Scientist: The target is a tail assembly chaperone from Kitasatospora cheerisanensis KCTC 2395, or possibly one domain of it. The site of interest is a largely helical surface with adjoining loops.

The target sequence is: MTNTPVSLAGLMQEAEQTYTGLPIELRAGGTATLLNPVMLDDETREHAVELMAALDAADGTSIGDQVDAVRTALVSVADDQDAVHEEIRDWPVPALLLVLQHYMKAVQLGEASSSSS

The starting binder is a nanobody: EVQLVESGGGLVQTGDSLRLSCAASGSDVSDYSMAWFRQAPGKQRELVARVRPSGSTRYADFAKVRFTISRDTAKQTVYLQMSSLRPEDTAVYYCAVLEQLSGYWGQGTQVTVSS

This is the structural model for those sequences.
Amino acid sequence: MTNTPVSLAGLMQEAEQTYTGLPIELRAGGTATLLNPVMLDDETREHAVELMAALDAADGTSIGDQVDAVRTALVSVADDQDAVHEEIRDWPVPALLLVLQHYMKAVQLGEASSSSS
Amino acid sequence: EVQLVESGGGLVQTGDSLRLSCAASGSDVSDYSMAWFRQAPGKQRELVARVRPSGSTRYADFAKVRFTISRDTAKQTVYLQMSSLRPEDTAVYYCAVLEQLSGYWGQGTQVTVSS
């Protein structure tokens, strides 16, 4: 029986453990997190969705423009956007593509159905 | 399954206006944001405008003054009214229904603005 009242603070603490993102080590020190979209405010989340959707449809785009779009999308989901922008601005192409791949996997695993496949 | 069909594109002159339409079918999209994107050859597809189920809107900087997005939820249709068109607006315009980190896309409609 779960008749204990829920609180916003308690639910948000549980949400941080449930809807995990992808932490990134910063060369300047510390970490930043590419957040699960559920953890973003509504305006930020919709902006990130717009950017990520455009990546999904990137047929005919030059490699340089595609990489710039990946950087922009990753920054859009960061908890510390300035720090992530400074960290990844000089990352080589393979690192950017791999971190995007890891992010997409991490946020899929961070969905509310993490107890199942 | 959602199908999106864009219409209203064409060849116009600088300064002209044009209204794009996109009809959704197959599934009810009323709970999702709908958007217009555009893609010029060799360029990254970019947002033009988005409208939420609530009716609130968001525009790219280049579109804020000259373009208006609207939707008719009963008809499952989203519109893009474009005015004061310029040659740099030449692109294929895509309708999208946005869901999480991806979208459902139409086939696109060509807009060409001659100088």

How should I read the results?

Colleague: All structures and outcomes here are computed predictions, and none is a laboratory measurement. Numbering runs sequentially along each chain, without an antibody scheme. Each candidate is made from the best design so far, called the reference, and compared with it.

Scientist: What does Gln100His/Gly103Gln do in the binder's CDR3 loop?

Colleague: Predicted binding is reduced. An amide becomes an imidazole ring, and a flexible glycine gains a polar side chain. Neither this candidate nor the starting design has a reliable position on the target, so contacts cannot explain the difference.

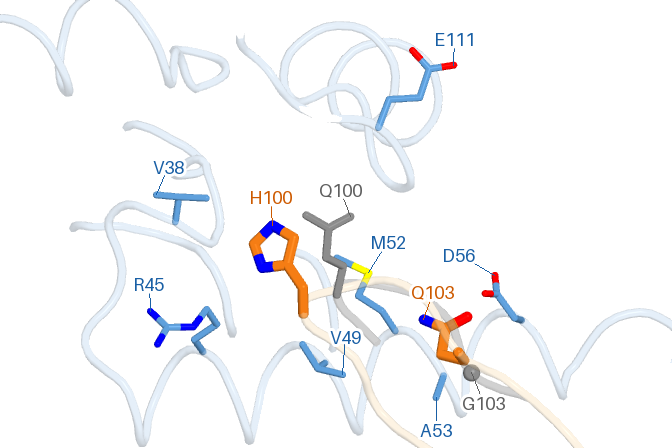
Gln100His/Gly103Gln is shown with old side chains in gray, new ones in orange, and target residues, including Val38, Val49 and Ala53, in blue. These views use one predicted model apiece and draw its polar contacts as dashes; the text follows the consensus of the predictions, so the two can differ.

Scientist: What about Arg52Glu/Gln100Lys?

Colleague: The predicted effect is negative. This reverses a charge in CDR2 and adds a positive one in CDR3, but the binder's placement stays uncertain, so neither charge has an identifiable partner.

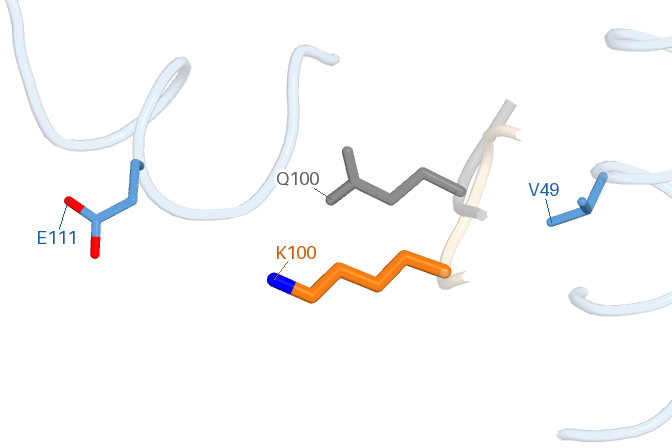
Gln100Lys is shown with target Val49 and Glu111.

Scientist: And Leu98Glu/Leu101Glu?

Colleague: Predicted affinity decreases. Both CDR3 leucines become carboxylates, which are costly to bury. That may matter, but there is no dependable model of the complex to check it against.

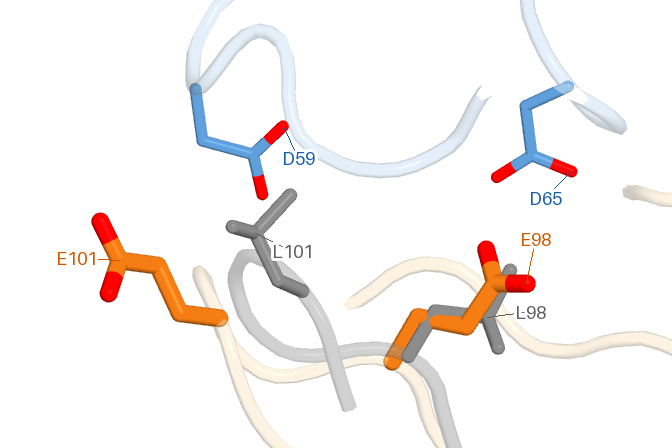
Leu98Glu/Leu101Glu appears with target Asp59 and Asp65, with the old binder laid onto the new pose.

Scientist: How does Arg50Pro/Arg52Lys/Arg58Lys/Leu98Pro fare?

Colleague: The modelled interaction gets weaker, and the starting design remains the reference. The lysines preserve charge in CDR2, while the prolines constrain the backbone in CDR2 and CDR3. With the binding mode still unsettled, the cause is unclear.

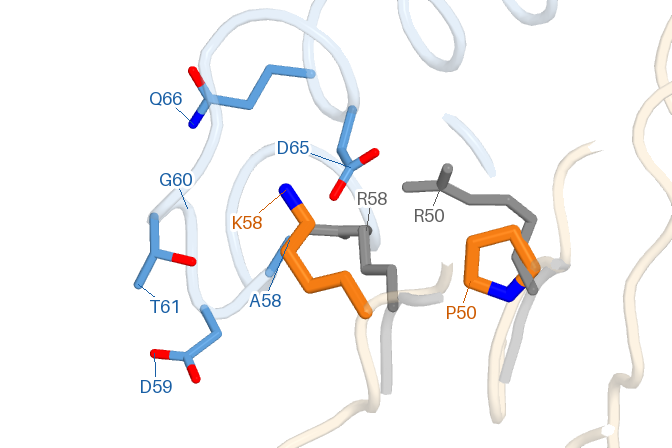
Arg50Pro/Arg58Lys appears with target Asp59, Thr61, Asp65 and Gln66, with the old binder superimposed on the new pose.

Scientist: What happens with Leu101Tyr/Gly103Ala in CDR3?

Colleague: Predicted binding is greatly improved, and this becomes the reference. The binder now takes a defined position. Its Tyr101 lies against target Pro37, Ala48, Val49, Met52, Tyr103 and Met104, and hydrogen-bonds to that Tyr103. Binder Ala103 just grazes target Ala53.

Tyrosine plausibly suits this patch because it offers a broad ring for nonpolar neighbors and a hydroxyl for a polar partner. Alanine may also steady the loop by replacing glycine. They arrive together, so the credit belongs to the pair.

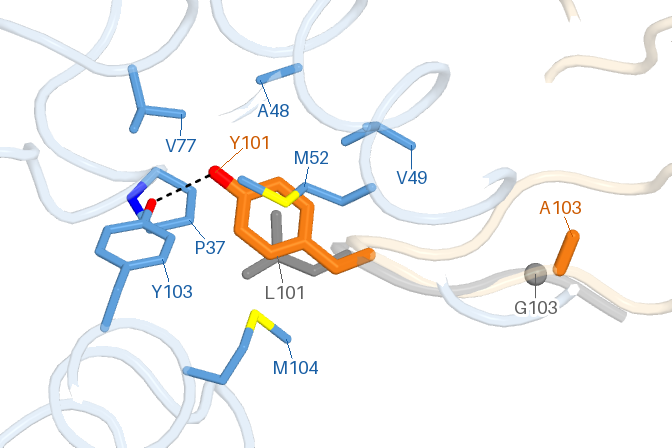
Leu101Tyr/Gly103Ala is shown with target Pro37, Val49, Met52, Tyr103 and Met104.

Scientist: What follows from Val29Ile/Ser54Asp/Gln100Leu/Tyr101Phe?

Colleague: Predicted affinity decreases. Binder positions 29 in CDR1 and 54 in CDR2 have no consistent target contact before or after. Leu100 rests against target Val38 and Arg45, whereas Gln100 only brushes target Val49. Phe101 meets target Pro37 and Val107, but lacks the tyrosine's hydrogen bond and much of its packing. Losing the hydroxyl is a plausible cause, though this candidate does not isolate it.

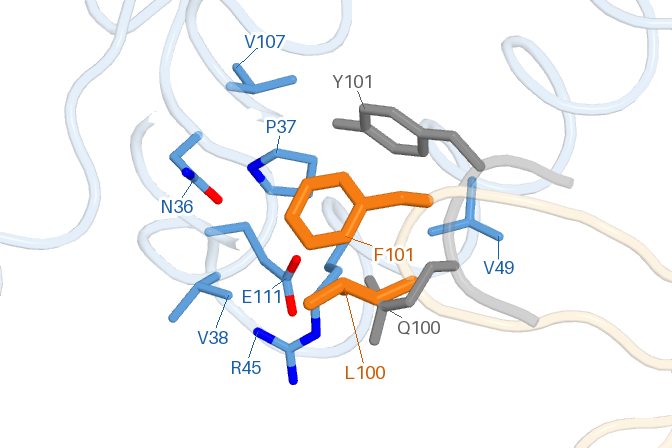
Gln100Leu/Tyr101Phe is shown with target Pro37, Val38, Arg45 and Val107.

Scientist: And Gln100Phe alone?

Colleague: The predicted effect is strongly negative. Glutamine makes only a glancing contact with target Val49, yet with phenylalanine the binder no longer docks convincingly. A rigid aromatic ring may fit poorly here or disturb CDR3. A position that contributes little contact can still be sensitive to its replacement.

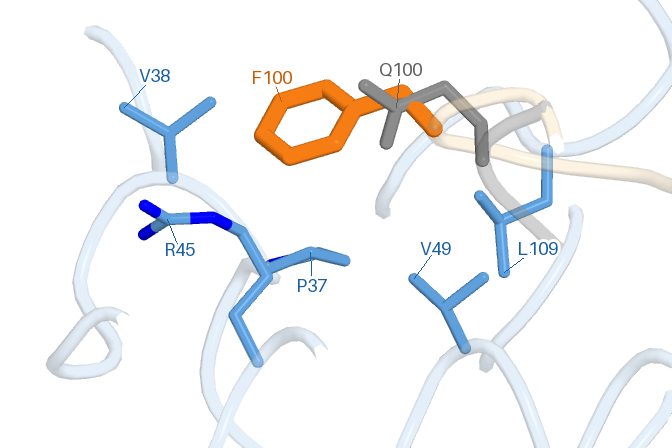
Gln100Phe is shown with target Pro37, Val38, Arg45 and Val49.

Scientist: What does Ser102Tyr do, further along CDR3?

Colleague: It weakens the modelled interaction. The serine skims target Ala53, while the tyrosine reaches target Gly110, Glu111 and Ala112. Meanwhile, binder Tyr101 loses its packing against target Tyr103. The added bulk may gain its contacts at the expense of a more useful one next door.

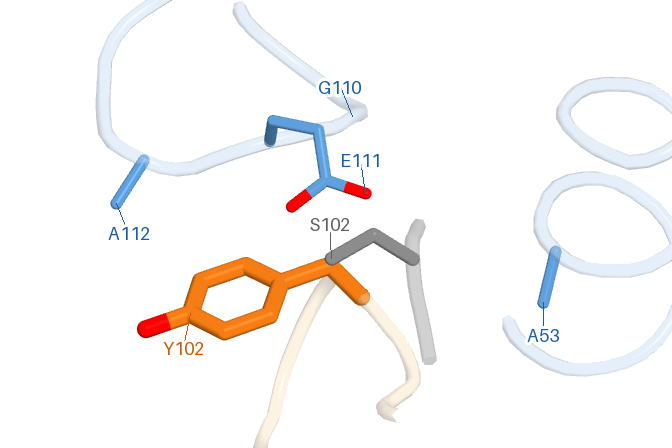
Ser102Tyr is shown with target Ala53, Gly110, Glu111 and Ala112.

Scientist: How about Arg52Asn in CDR2?

Colleague: Predicted affinity increases, and the substitution joins the reference. Arginine lies against target Glu46 and forms a salt bridge with it, whereas asparagine makes a hydrogen bond to the same residue. Binder Leu98 also gains packing against target Val49. That salt bridge appears dispensable, perhaps because a smaller side chain lets the surrounding surfaces settle together.

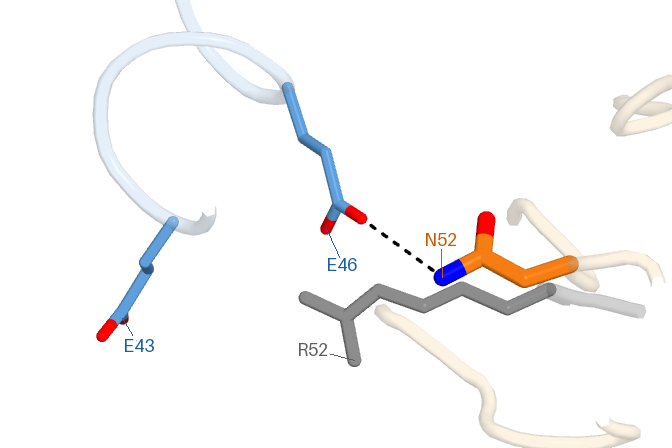
Arg52Asn is shown with target Glu43 and Glu46.

Scientist: What is the effect of Val29Ile/Asn52Met/Ser54Lys/Gln100Met?

Colleague: The modelled interaction gets stronger, and all four substitutions enter the reference. Binder positions 29 and 54 still make no sustained contact. Met52 trades the hydrogen bond to target Glu46 for packing against it. Met100 replaces a light touch on target Val49 with packing against target Pro37, Val38 and Arg45.

The surroundings shift too. Binder Arg58 gains a salt bridge to target Glu43 and packing against Glu46. Binder Tyr101 gains a hydrogen bond to target Asn36 but loses packing against Ala48 and Val49, and binder Leu98 eases off that valine. Flexible methionine may fit where phenylalanine at 100 does not, but no single substitution can take the credit.

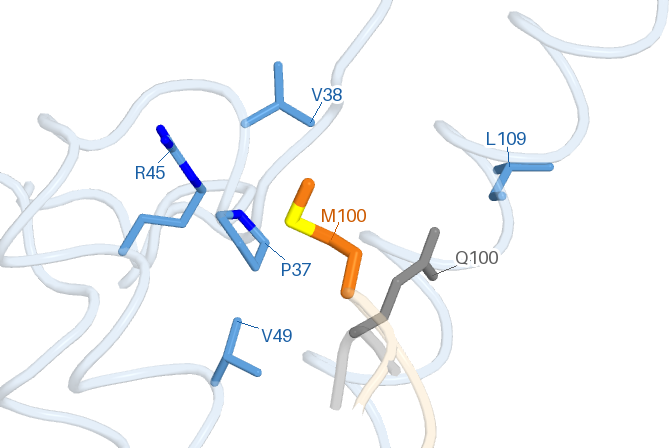
Gln100Met is shown with target Pro37, Val38, Arg45 and Val49.

Scientist: What about Arg58Phe/Met100Phe/Tyr101His/Ala103Asp?

Colleague: Predicted binding is sharply reduced, and the binder's placement becomes unreliable. In the reference, binder Arg58 forms salt bridges with target Glu43 and Glu50, which phenylalanine cannot do. Tyr101 bonds to target Asn36 and lies against Pro37, Val107 and Glu111, a span histidine may not cover. Aspartate puts a charge where Ala103 meets target Ala53, and Phe100 is already unfavorable in an earlier candidate. Any of these could contribute.

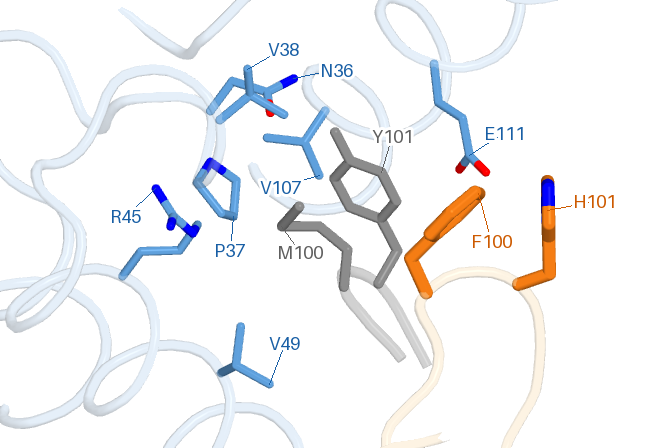
Met100Phe/Tyr101His is overlaid on the earlier design's pose, with target Asn36, Pro37, Val38, Arg45 and Val107.

Scientist: And Arg58Leu/Leu98Met/Glu99Val/Met100Ala?

Colleague: Predicted affinity decreases greatly, leaving no trustworthy binding mode. In the reference, binder Leu98 lightly touches target Val49, Glu50 and Ala53, and binder Glu99 grazes that valine. The more obvious losses are Arg58's charge and Met100's reach toward target Pro37 and Val38, although the other substitutions could alter the loop's shape.

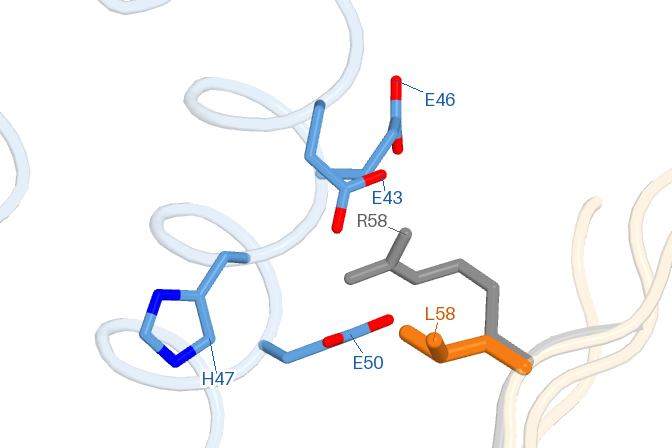
Arg58Leu is overlaid on the earlier design's pose, with target Glu43, Glu46, His47 and Glu50.

Scientist: How does Arg50Ile/Arg58Tyr/Met100Phe/Tyr101Glu compare?

Colleague: The modelled interaction is much weaker, with no settled docking position. In the reference, Arg50 in CDR2 forms salt bridges with target Glu46 and Glu50 and hydrogen-bonds to the Glu46 backbone. Removing it along with Arg58 probably leaves this acidic helix without its charge partners. The ring at 100 and the carboxylate replacing Tyr101 may add to the cost.

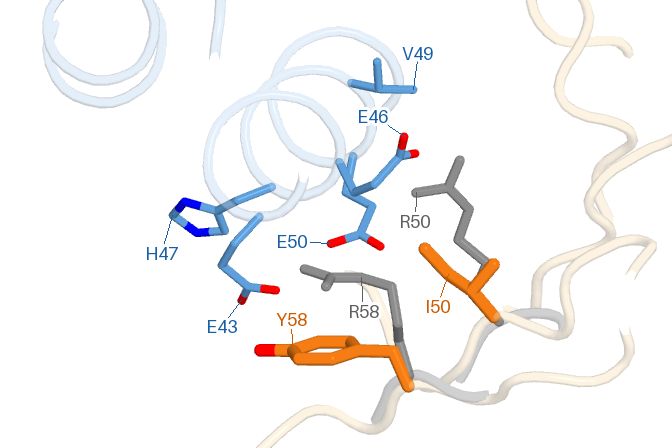
Arg50Ile/Arg58Tyr is placed on the earlier design's pose, with target Glu43, Glu46 and Glu50.

Scientist: What does Arg50Trp/Arg58Phe/Leu98Met/Tyr101Phe give?

Colleague: A large negative predicted effect, and a poorly defined complex. Aromatic rings offer surface area but cannot reproduce the arginines' salt bridges, and Phe101 lacks the hydroxyl available for bonding to target Asn36. Lost polar interactions are a reasonable explanation, though the individual effects remain entangled.

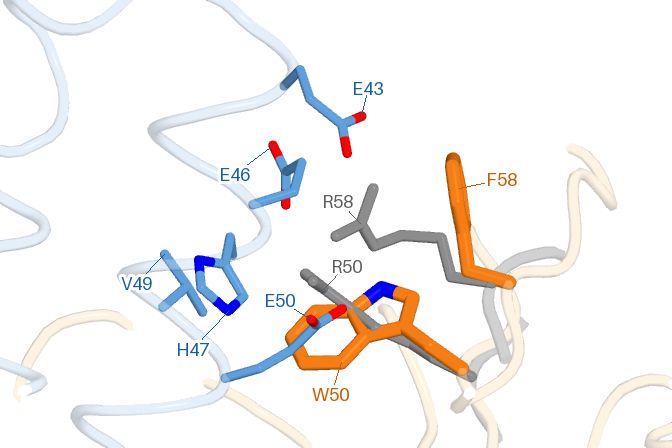
Arg50Trp/Arg58Phe is superimposed on the earlier design's pose, with target Glu43, Glu46 and Glu50.

Scientist: What happens with Tyr101Leu/Ala103Gly?

Colleague: Predicted binding is greatly reduced. Restoring these starting residues removes the ring beside target Asn36, Pro37 and Val107, and the methyl group against target Ala53. The binder loses its defined position even with Arg50, Arg58 and Met100 present, which supports the importance of this CDR3 pair without separating its members.

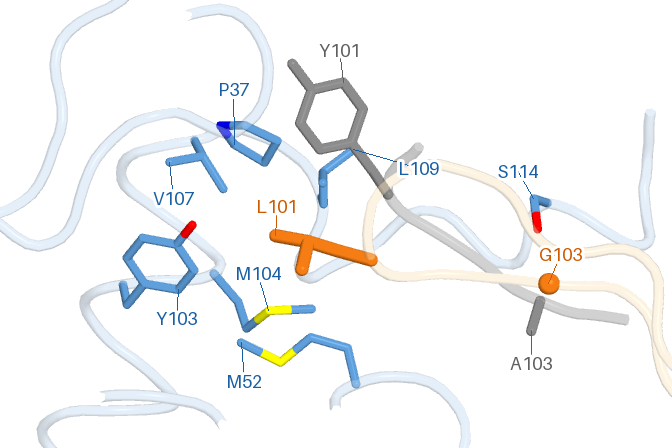
Tyr101Leu/Ala103Gly is shown with target Pro37, Met52, Tyr103, Met104 and Val107.

Scientist: And Arg50Tyr by itself?

Colleague: Predicted affinity decreases sharply, and no reliable arrangement remains. Tyrosine can donate a hydrogen bond, but it lacks the positive charge that arginine presents to target Glu46 and Glu50. This candidate isolates binder position 50 and suggests that arginine's charge and reach matter there, consistent with every other candidate that replaces it.

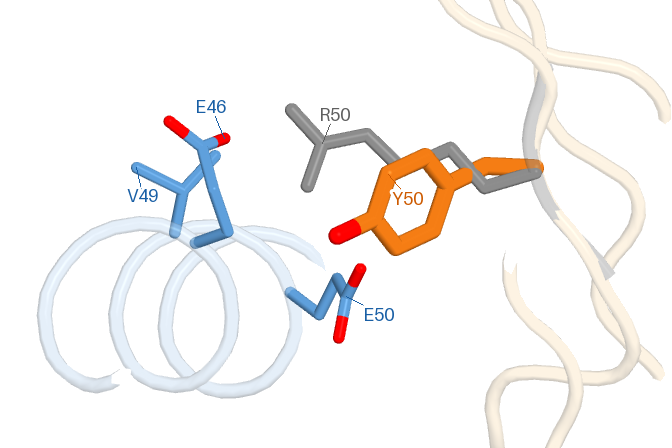
Arg50Tyr is overlaid on the earlier design's pose, with target Glu46, Val49 and Glu50.

Scientist: Which design is best overall?

Colleague: The one carrying Val29Ile/Arg52Met/Ser54Lys/Gln100Met/Leu101Tyr/Gly103Ala relative to the start. Its predicted binding is greatly improved, and its interface is modelled with confidence.

Its sequence is: EVQLVESGGGLVQTGDSLRLSCAASGSDISDYSMAWFRQAPGKQRELVARVMPKGSTRYADFAKVRFTISRDTAKQTVYLQMSSLRPEDTAVYYCAVLEMYSAYWGQGTQVTVSS

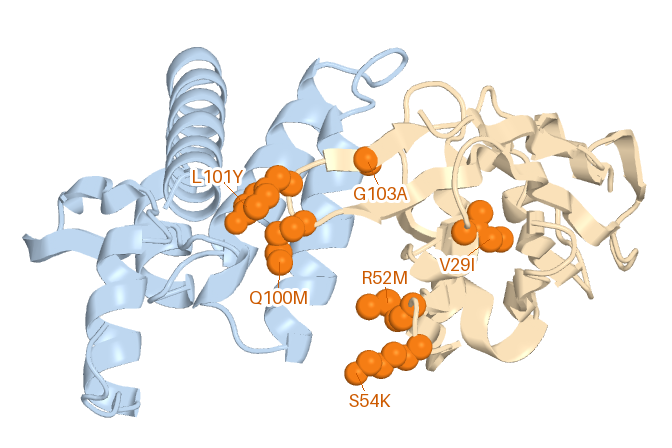
The whole complex shows the target in pale blue and the binder in pale orange, with side chains that differ from the start as orange spheres.

Scientist: So what does this target want from a binder?

Colleague: The predictions favor arginines at binder positions 50 and 58, facing the acidic stretch of target Glu43, Glu46 and Glu50. The evidence is direct for Arg50, while Arg58 changes only alongside other residues. Position 52 needs no positive charge, since asparagine and methionine both appear in improved candidates.

In CDR3, they favor Tyr101 with Ala103, offering a hydrogen-bonding ring near target Asn36 and Pro37 and a small nonpolar group against target Ala53. Flexible Met100 appears to suit target Pro37, Val38 and Arg45.

The framework also takes part, although no substitution tests it. Binder Phe37, Arg45, Leu47 and Trp105 rest against target Ala54, Ala57, Glu50 and Ala53, respectively. Binder Gln39, Gly42 and Lys43 hydrogen-bond to the target loop from Asp59 to Ser62, and binder Gln44 to the backbone of target Ala54.

The predictions argue against phenylalanine at 100, tyrosine at 102, undoing the pair at 101 and 103, and trading the arginines at 50 and 58 for aromatic or nonpolar side chains.